How do you bind a surface that is crowded with charge, yet greasy in places? That is the problem posed by our target, a DUF1877 family protein from an unclassified Streptomyces. The site is rich in glutamate and aspartate, with arginines nearby and hydrophobic side chains in between. A binder that covers it displaces water from charged groups, and needs to offer them something in return.

Here is the target: MSIIVEFFAAPDDASAARVLRTGPRRAFESLSFGNVDPEGAVIEWECLLSGGNFEELVEATEPRIIAGQNDDGCVVFAISPRLSATLAEAERSELEDSAVAWSVRHAEGREVMDAEIASVILGDLAALVASARGQGQGVYCWVA

And here is our starting minibinder, 65 residues long: MSELERLKKELKKHYPDAEEILSVFSKEELEELAEFFAKHGKDKRLRRIIIKYMVPFFAAEKRNQ

Here is the predicted structure of the unmutated complex.
């Protein structure tokens, strides 16, 4: 089974939670990715880009679940404020360097990721985050 | 079964090369990972994150030191 992963901008947790069954595309500015497990990826990104500590993020139960979590399950989780700030403020060269770092760490003998694909993912996500912050909104992820 | 044995068993479900992944860690580091896994891995979501992402991430970090 393939999973569907959509990052999206929403004004608050309650609005984000409402997309649980249907996804965000009808209501909110969104991006779709394939072949990314977003619950792991957002922690990896926070460590690589924002100076996060992996163990601390796991202990904090990151990412923060907004809705769902089980069996048939769609889930909605929030992107942390620290990661959002880093992505919104990053220069293009910083995103490209981080994409290389992510592709190396993510693909260490496990799942091969092209650095150019990683660069597109982080670049598109950074644009969404910057747009959301300009509107006073948060960024969330829907997984189905 | 020891905490480390449980960690290895879970890691192998995701990665056939689990022993190679773990080979970069000292005995003390393996014990710390196993304790962290035992403490948080009862939650199914956290177990998945620890095994699928955290352990390989730290292994890659060790190789780059």
């Amino acid at each position: 089974m393939s999973i569907i992963v959509e990052f999206f901008a929403a004004p608050d947790d309650a609005s984000a939670a409402r997309v649980l069954r249907t996804g965000p595309r009808r209501a909110f500015e969104s991006l779709s990715f394939g072949n990314v497990d977003p619950e792991g990826a957002v922690i990896e990104w926070e460590c690589l880009l924002s100076g996060g500590n992996f163990e601390e993020l796991v202990e904090a139960t990151e990412p923060r679940i907004i809705a769902g979590q089980n069996d048939d399950g769609c889930v909605v989780f929030a992107i942390s404020p620290r990661l959002s700030a880093t992505l919104a403020e990053a220069e293009r060269s910083e995103l490209e360097d981080s994409a290389v770092a992510w592709s190396v760490r993510h693909a260490e003998g496990r799942e091969v990721m092209d650095a150019e694909i990683a660069s597109v993912i982080l670049g598109d996500l950074a644009a969404l985050v910057a747009s959301a912050r300009g509107q006073g909104q948060g960024v969330y992820c829907w997984v189905a | 079964m020891s905490e480390l044995e449980r960690l290895k068993k879970e890691l192998k479900k995701h990665y056939p090369d689990a022993e190679e992944i773990l080979s970069v860690f000292s005995k003390e580091e393996l014990e710390e990972l196993a304790e962290f896994f035992a403490k948080h891995g009862k939650d199914k979501r956290l177990r998945r994150i620890i095994i699928k992402y955290m352990v390989p991430f730290f292994a890659a970090e060790k190789r780059n030191q």

The binder meets the target mostly through its fourth helix, helped by the third helix and an early loop. Every structure and outcome here is a model's prediction, plausible but untested by experiment. Each trial mutates the best design so far, which we will call the incumbent.

## Trial 1: position 14

We begin in the binder's first helix with p.His14Glu, at a histidine that makes no lasting contact with the target. Predicted affinity falls. The glutamate finds no partner either, while contacts shift near the binder's far end, around target Arg105 and Glu108. Nothing local explains the loss.

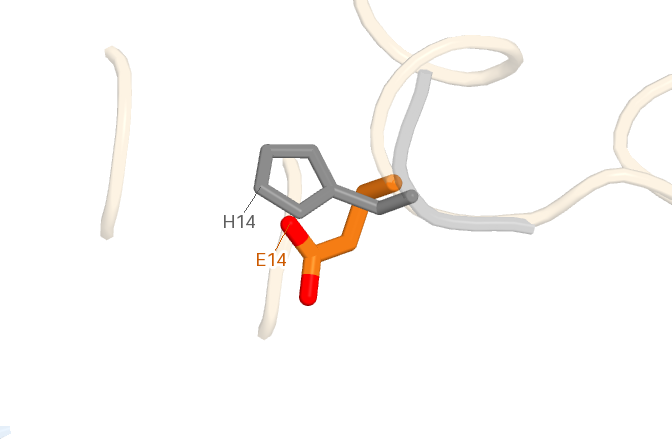
The p.His14Glu site, with the old side chain gray and the new one orange; target residues, blue in other close-ups, are too distant to draw. Only one of the repeated predictions is pictured each time, with dashes for its possible hydrogen bonds; only those that persist from model to model count as bonds in the text.

## Trial 2: positions 58 and 60

Now take p.Phe58Arg and p.Ala60Glu, both in the fourth helix. The phenylalanine lies against target Phe54 and Glu55, the alanine against target Arg105 and Glu108.

Together they lower predicted affinity. The new arginine forms a salt bridge with Glu55 but leaves Phe54, and the glutamate touches target Val104 and Arg105. Perhaps an ion pair is poor compensation for aromatic packing, though we cannot separate the mutations.

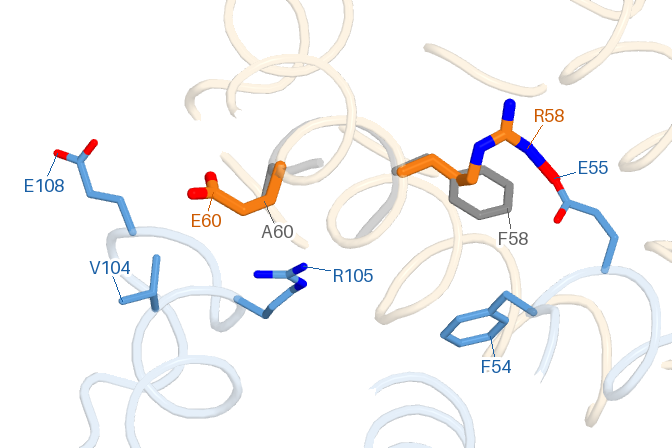
Mutations p.Phe58Arg and p.Ala60Glu, with target Phe54, Glu55, Val104, Arg105 and Glu108.

## Trial 3: position 15

In the binder's early loop, p.Tyr15His replaces a tyrosine that rests on target Arg110. Predicted affinity falls sharply, and the model cannot place the binder with confidence. Tyrosine's ring is a good partner for arginine, and the starting design may depend on that support.

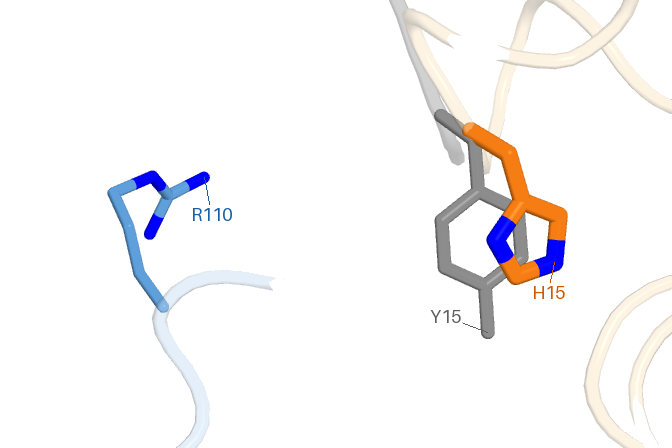
Mutation p.Tyr15His beside target Arg110.

## Trial 4: position 50

What about removing a single carbon? That is p.Ile50Val, where the fourth helix meets target Val58. The fall in predicted affinity is steep, and no reliable binding arrangement emerges. Valine may be too short to complete this hydrophobic contact.

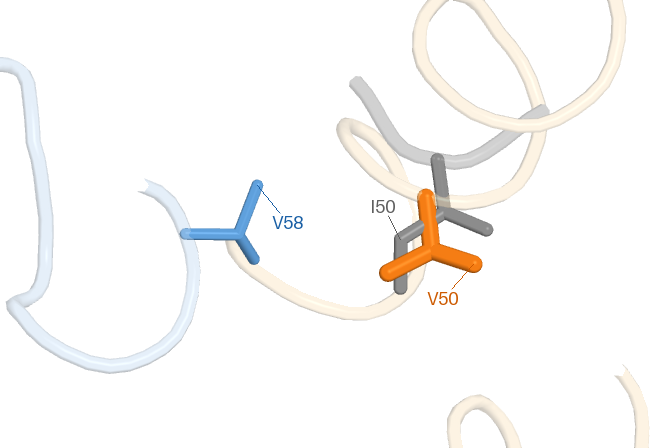
Mutation p.Ile50Val beside target Val58.

## Trial 5: positions 46 and 50

On the same helix, p.Leu46His and p.Ile50Met change the residues touching target Thr61 and Val58, respectively. Predicted affinity drops a long way, leaving no trustworthy complex to inspect. Either new shape could disturb the fit.

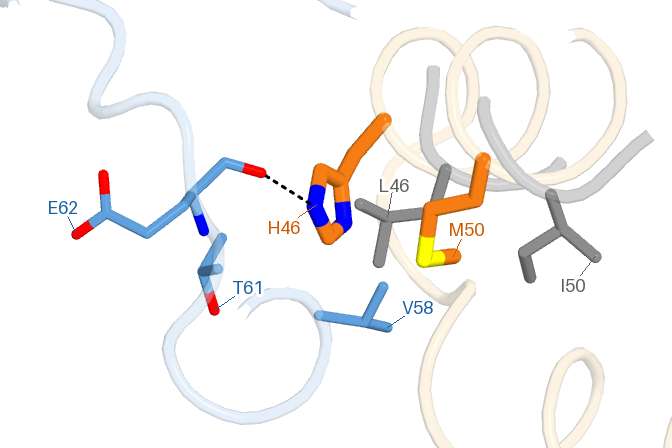
Mutations p.Leu46His and p.Ile50Met, with target Val58, Thr61 and Glu62.

## Trial 6: position 36

Over on the third helix, p.Phe36Leu replaces a ring lying across target Glu55, Val58 and Glu59. We see a large fall in predicted affinity, and the binder's placement becomes uncertain. Being hydrophobic is apparently insufficient here; the breadth of the ring may matter.

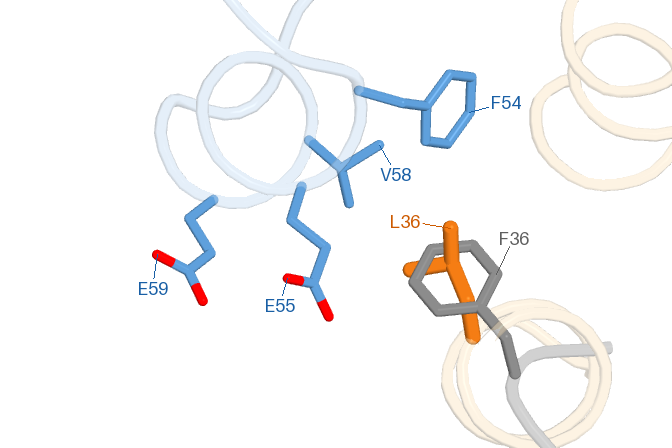
Mutation p.Phe36Leu among target Phe54, Glu55, Val58 and Glu59.

## Trial 7: positions 45 and 58

Back on the fourth helix, we pair p.Arg45Tyr with p.Phe58Met. The arginine forms a salt bridge with target Glu39, touches Ile65 and hydrogen-bonds to the backbone of Thr61. The phenylalanine covers target Phe54 and Glu55.

Predicted affinity falls heavily. Tyrosine hydrogen-bonds to Glu39 and touches target Pro63 and Ile65, while methionine keeps only Glu55. Losing the salt bridge, the aromatic contact or both could be responsible.

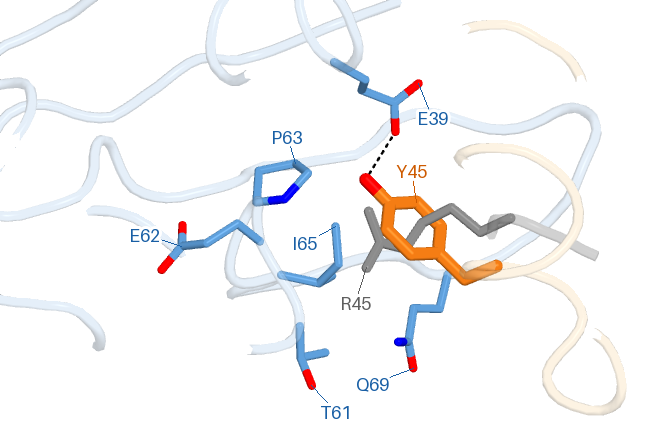
Mutation p.Arg45Tyr, with target residues including Glu39, Thr61, Pro63 and Ile65.

## Trial 8: positions 45 and 53

Here p.Arg45His replaces that same partner of target Glu39. Two turns along, p.Tyr53Lys replaces a ring that hydrogen-bonds to target Asp37 and lies over Gly40.

Predicted affinity ends up far lower, with no dependable picture of the complex. Lysine might seem a natural match for an acidic site, but we cannot tell which mutation does the damage.

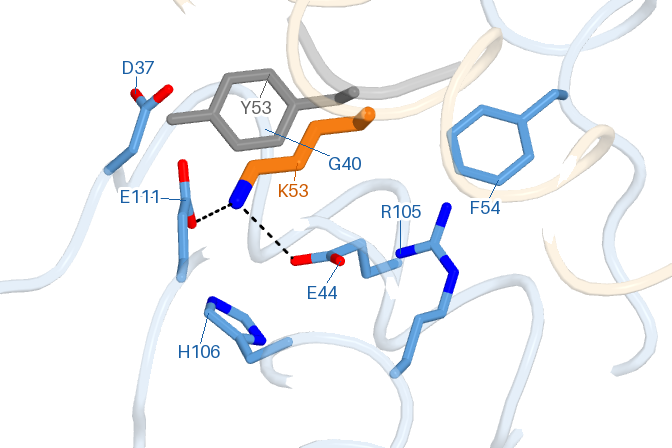
Mutation p.Tyr53Lys, with target residues including Asp37, Gly40 and Glu44.

## Trial 9: position 15

We return to the loop tyrosine on target Arg110, this time with p.Tyr15Gln. Predicted affinity falls steeply. Glutamine holds no steady contact, and the binder's far end loses packing against target Arg105 and Glu108. This again suggests that the starting interface needs the ring's support.

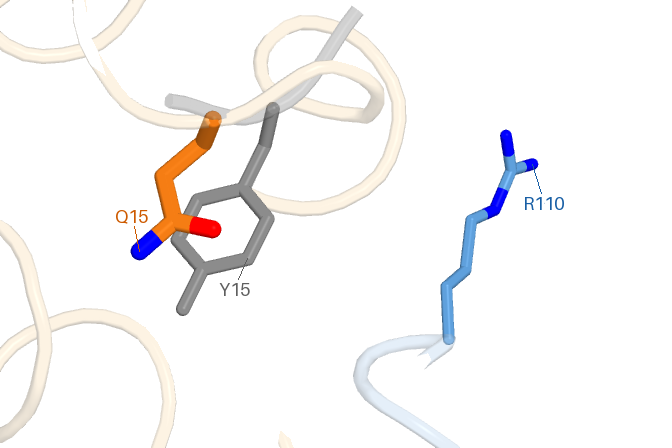
Mutation p.Tyr15Gln near target Arg110.

## Trial 10: position 57

Consider p.Phe57Val. This fourth-helix ring nestles among target Glu44, Cys47, Leu48, Phe54 and Arg105. The mutation brings a large drop in predicted affinity, and the model settles on no convincing complex. A short, branched valine probably cannot reach far enough into the pocket.

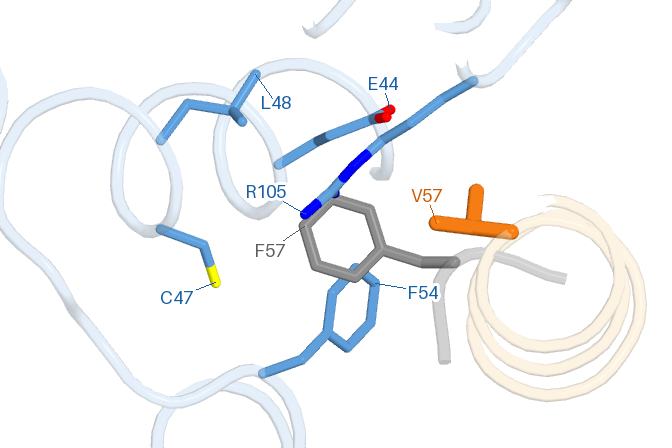
Mutation p.Phe57Val among target Glu44, Cys47, Leu48, Phe54 and Arg105.

## Trial 11: positions 57 and 58

Now p.Phe57Asp and p.Phe58Val remove both the ring in that pocket and its neighbour on target Phe54 and Glu55. Predicted affinity falls, though less than in the previous trial.

Aspartate forms a salt bridge with target Arg105 but sits near the like charge of Glu44, and valine makes no stable contact. The new ion pair may partly offset the lost packing.

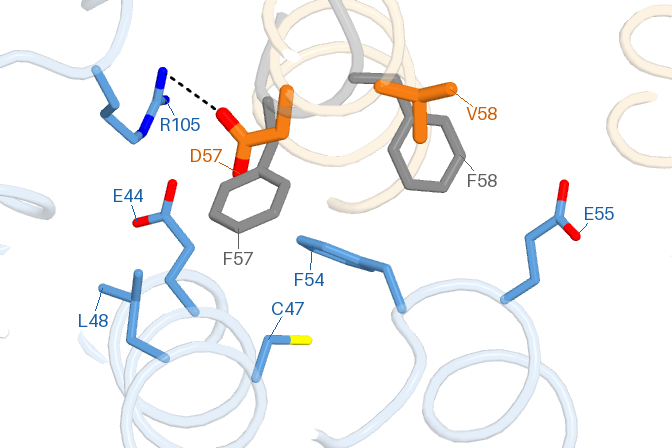
Mutations p.Phe57Asp and p.Phe58Val, with target residues including Glu44, Phe54, Glu55 and Arg105.

## Trial 12: position 36

With p.Phe36Glu, we revisit the ring spanning target Glu55, Val58 and Glu59. Predicted affinity plunges, and the binder cannot be reliably positioned. Repulsion between glutamates may contribute, but leucine also fares badly, so the missing ring is the likelier common cause.

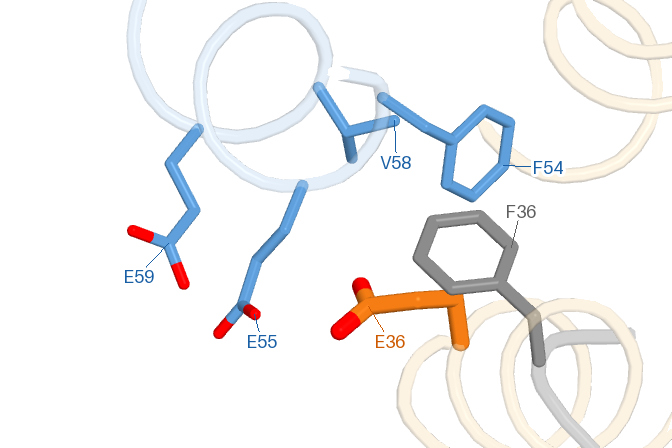
Mutation p.Phe36Glu among target Phe54, Glu55, Val58 and Glu59.

## Trial 13: positions 15 and 46

Our incumbent is still the starting design. We combine p.Tyr15His, at the contact with target Arg110, and p.Leu46Lys, at the contact with target Thr61. Predicted affinity rises, and both mutations carry forward.

Histidine has no steady partner here. Lysine keeps Thr61, adds target Val58 and hydrogen-bonds to the backbone of Glu59, plausibly using its carbon chain for packing and its amino group as an anchor. Notice that only the lysine distinguishes this design from trial 3, so it accounts for the rescue. Whether it would do better still alongside the original tyrosine is untested.

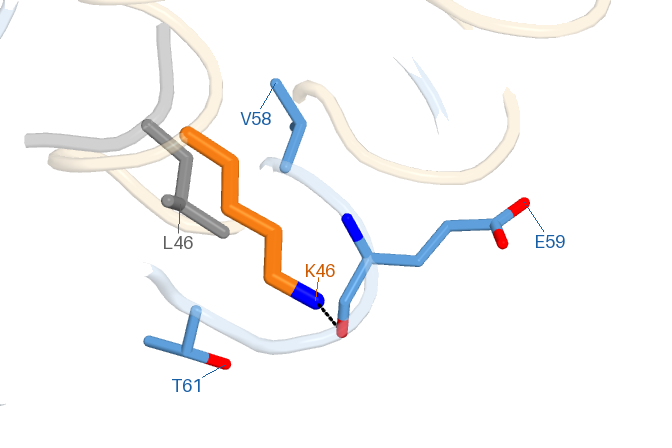
Mutation p.Leu46Lys, with target Val58, Glu59 and Thr61.

## Trial 14: position 57

On the new incumbent, p.Phe57Leu replaces the ring that reaches target Cys47 and Leu48 in the pocket. Predicted affinity holds about level, so phenylalanine stays.

Leucine gives up those contacts but keeps target Glu44, Phe54 and Arg105, while binder Tyr53 moves its hydrogen bond from target Asp37 to Glu44. Leucine's extra reach may explain the contrast with valine, although the background differs too.

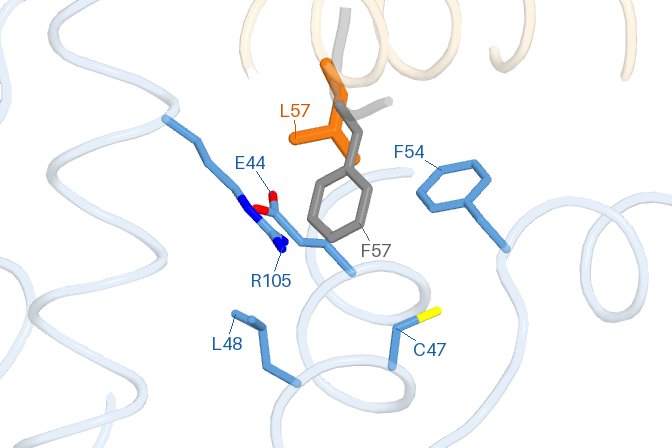
Mutation p.Phe57Leu among target Glu44, Cys47, Leu48, Phe54 and Arg105.

## Trial 15: positions 20 and 48

Next come p.Glu20Gln in the second helix and p.Arg48Met in the fourth. In the incumbent, the glutamate pairs with target Arg110, and the arginine with target Asp37 and Glu39. Predicted affinity is essentially unchanged, and neither mutation is kept.

Both new residues lose steady contact, while binder Lys44 gains a salt bridge to target Asp71. The original bridges may be worth little in water, or the new one may compensate.

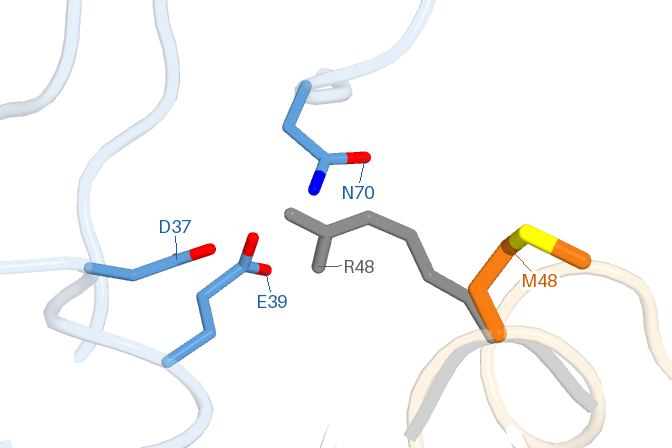
Mutation p.Arg48Met, with target Asp37, Glu39 and Asn70.

## Trial 16: position 45

Now we see p.Arg45His alone. The arginine currently pairs with target Glu39, hydrogen-bonds to the backbone of Pro63 and touches Ile65 and Asn70. Predicted affinity hardly moves, and the incumbent stands.

Histidine lies against target Thr61, Glu62 and Ile65, hydrogen-bonding to Asn70 and the Glu62 backbone. One polar network seems to substitute for another. That casts suspicion on p.Tyr53Lys in trial 8, though that trial starts from a different incumbent.

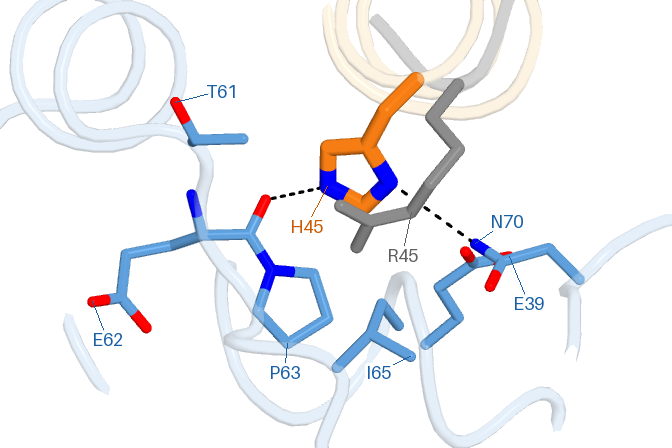
Mutation p.Arg45His, with target Glu39, Thr61, Glu62, Pro63, Ile65 and Asn70.

## Trial 17: position 53

With p.Tyr53His, we change the ring that covers target Gly40 and hydrogen-bonds to Asp37. We get a rise in predicted affinity, and the mutation is kept.

Histidine preserves those contacts and adds hydrogen bonds to target Glu44 and Arg110, although binder Lys52 loses its salt bridge to Asp37. A compact ring with both donor and acceptor nitrogens probably suits this meeting place of opposite charges.

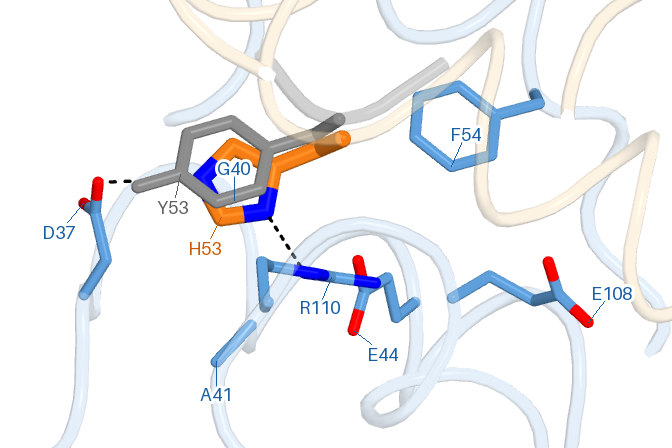
Mutation p.Tyr53His, with target residues including Asp37, Gly40, Glu44 and Arg110.

## The design and its lessons

The best design overall carries p.Tyr15His, p.Leu46Lys and p.Tyr53His, and its predicted affinity is far above that of the start. Its interface is confidently modelled, with binder His15 now hydrogen-bonded to the backbone of target Gly109.

Here is its sequence: MSELERLKKELKKHHPDAEEILSVFSKEELEELAEFFAKHGKDKRKRRIIIKHMVPFFAAEKRNQ

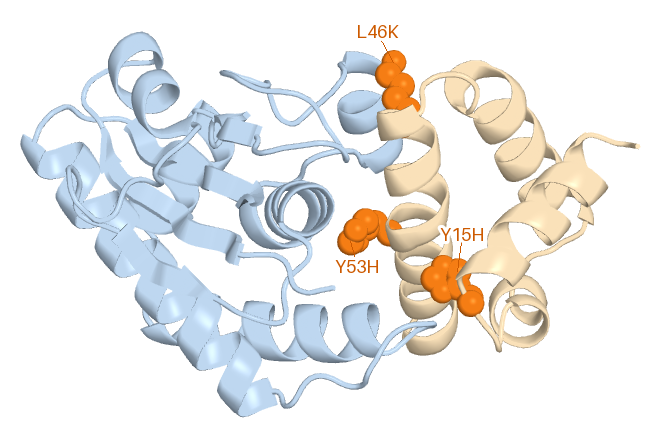
The whole complex, with the target pale blue, the binder pale orange and the side chains that differ from the start as orange spheres.

So what does this target want? The predictions favor substantial hydrophobic side chains, despite all that charge. They favor binder Phe36 and Ile50 against target Val58, and phenylalanine or leucine at binder position 57 beside target Phe54. Binder Phe58 also looks worth keeping, although it is only ever changed alongside another residue.

Around this packing, they favor well-placed polar groups: lysine at binder position 46, reaching the backbone of target Glu59, and histidine at 53, linking target Asp37, Glu44 and Arg110. Salt bridges from binder positions 20, 45 and 48 appear more negotiable.

They argue against shrinking binder positions 50 or 57 to valine, trading the ring at 36 for leucine or glutamate, putting glutamate at 14, or giving up Tyr15 without support such as Lys46. On this charged surface, the predictions favor preserving the close packing and adding hydrogen bonds around it.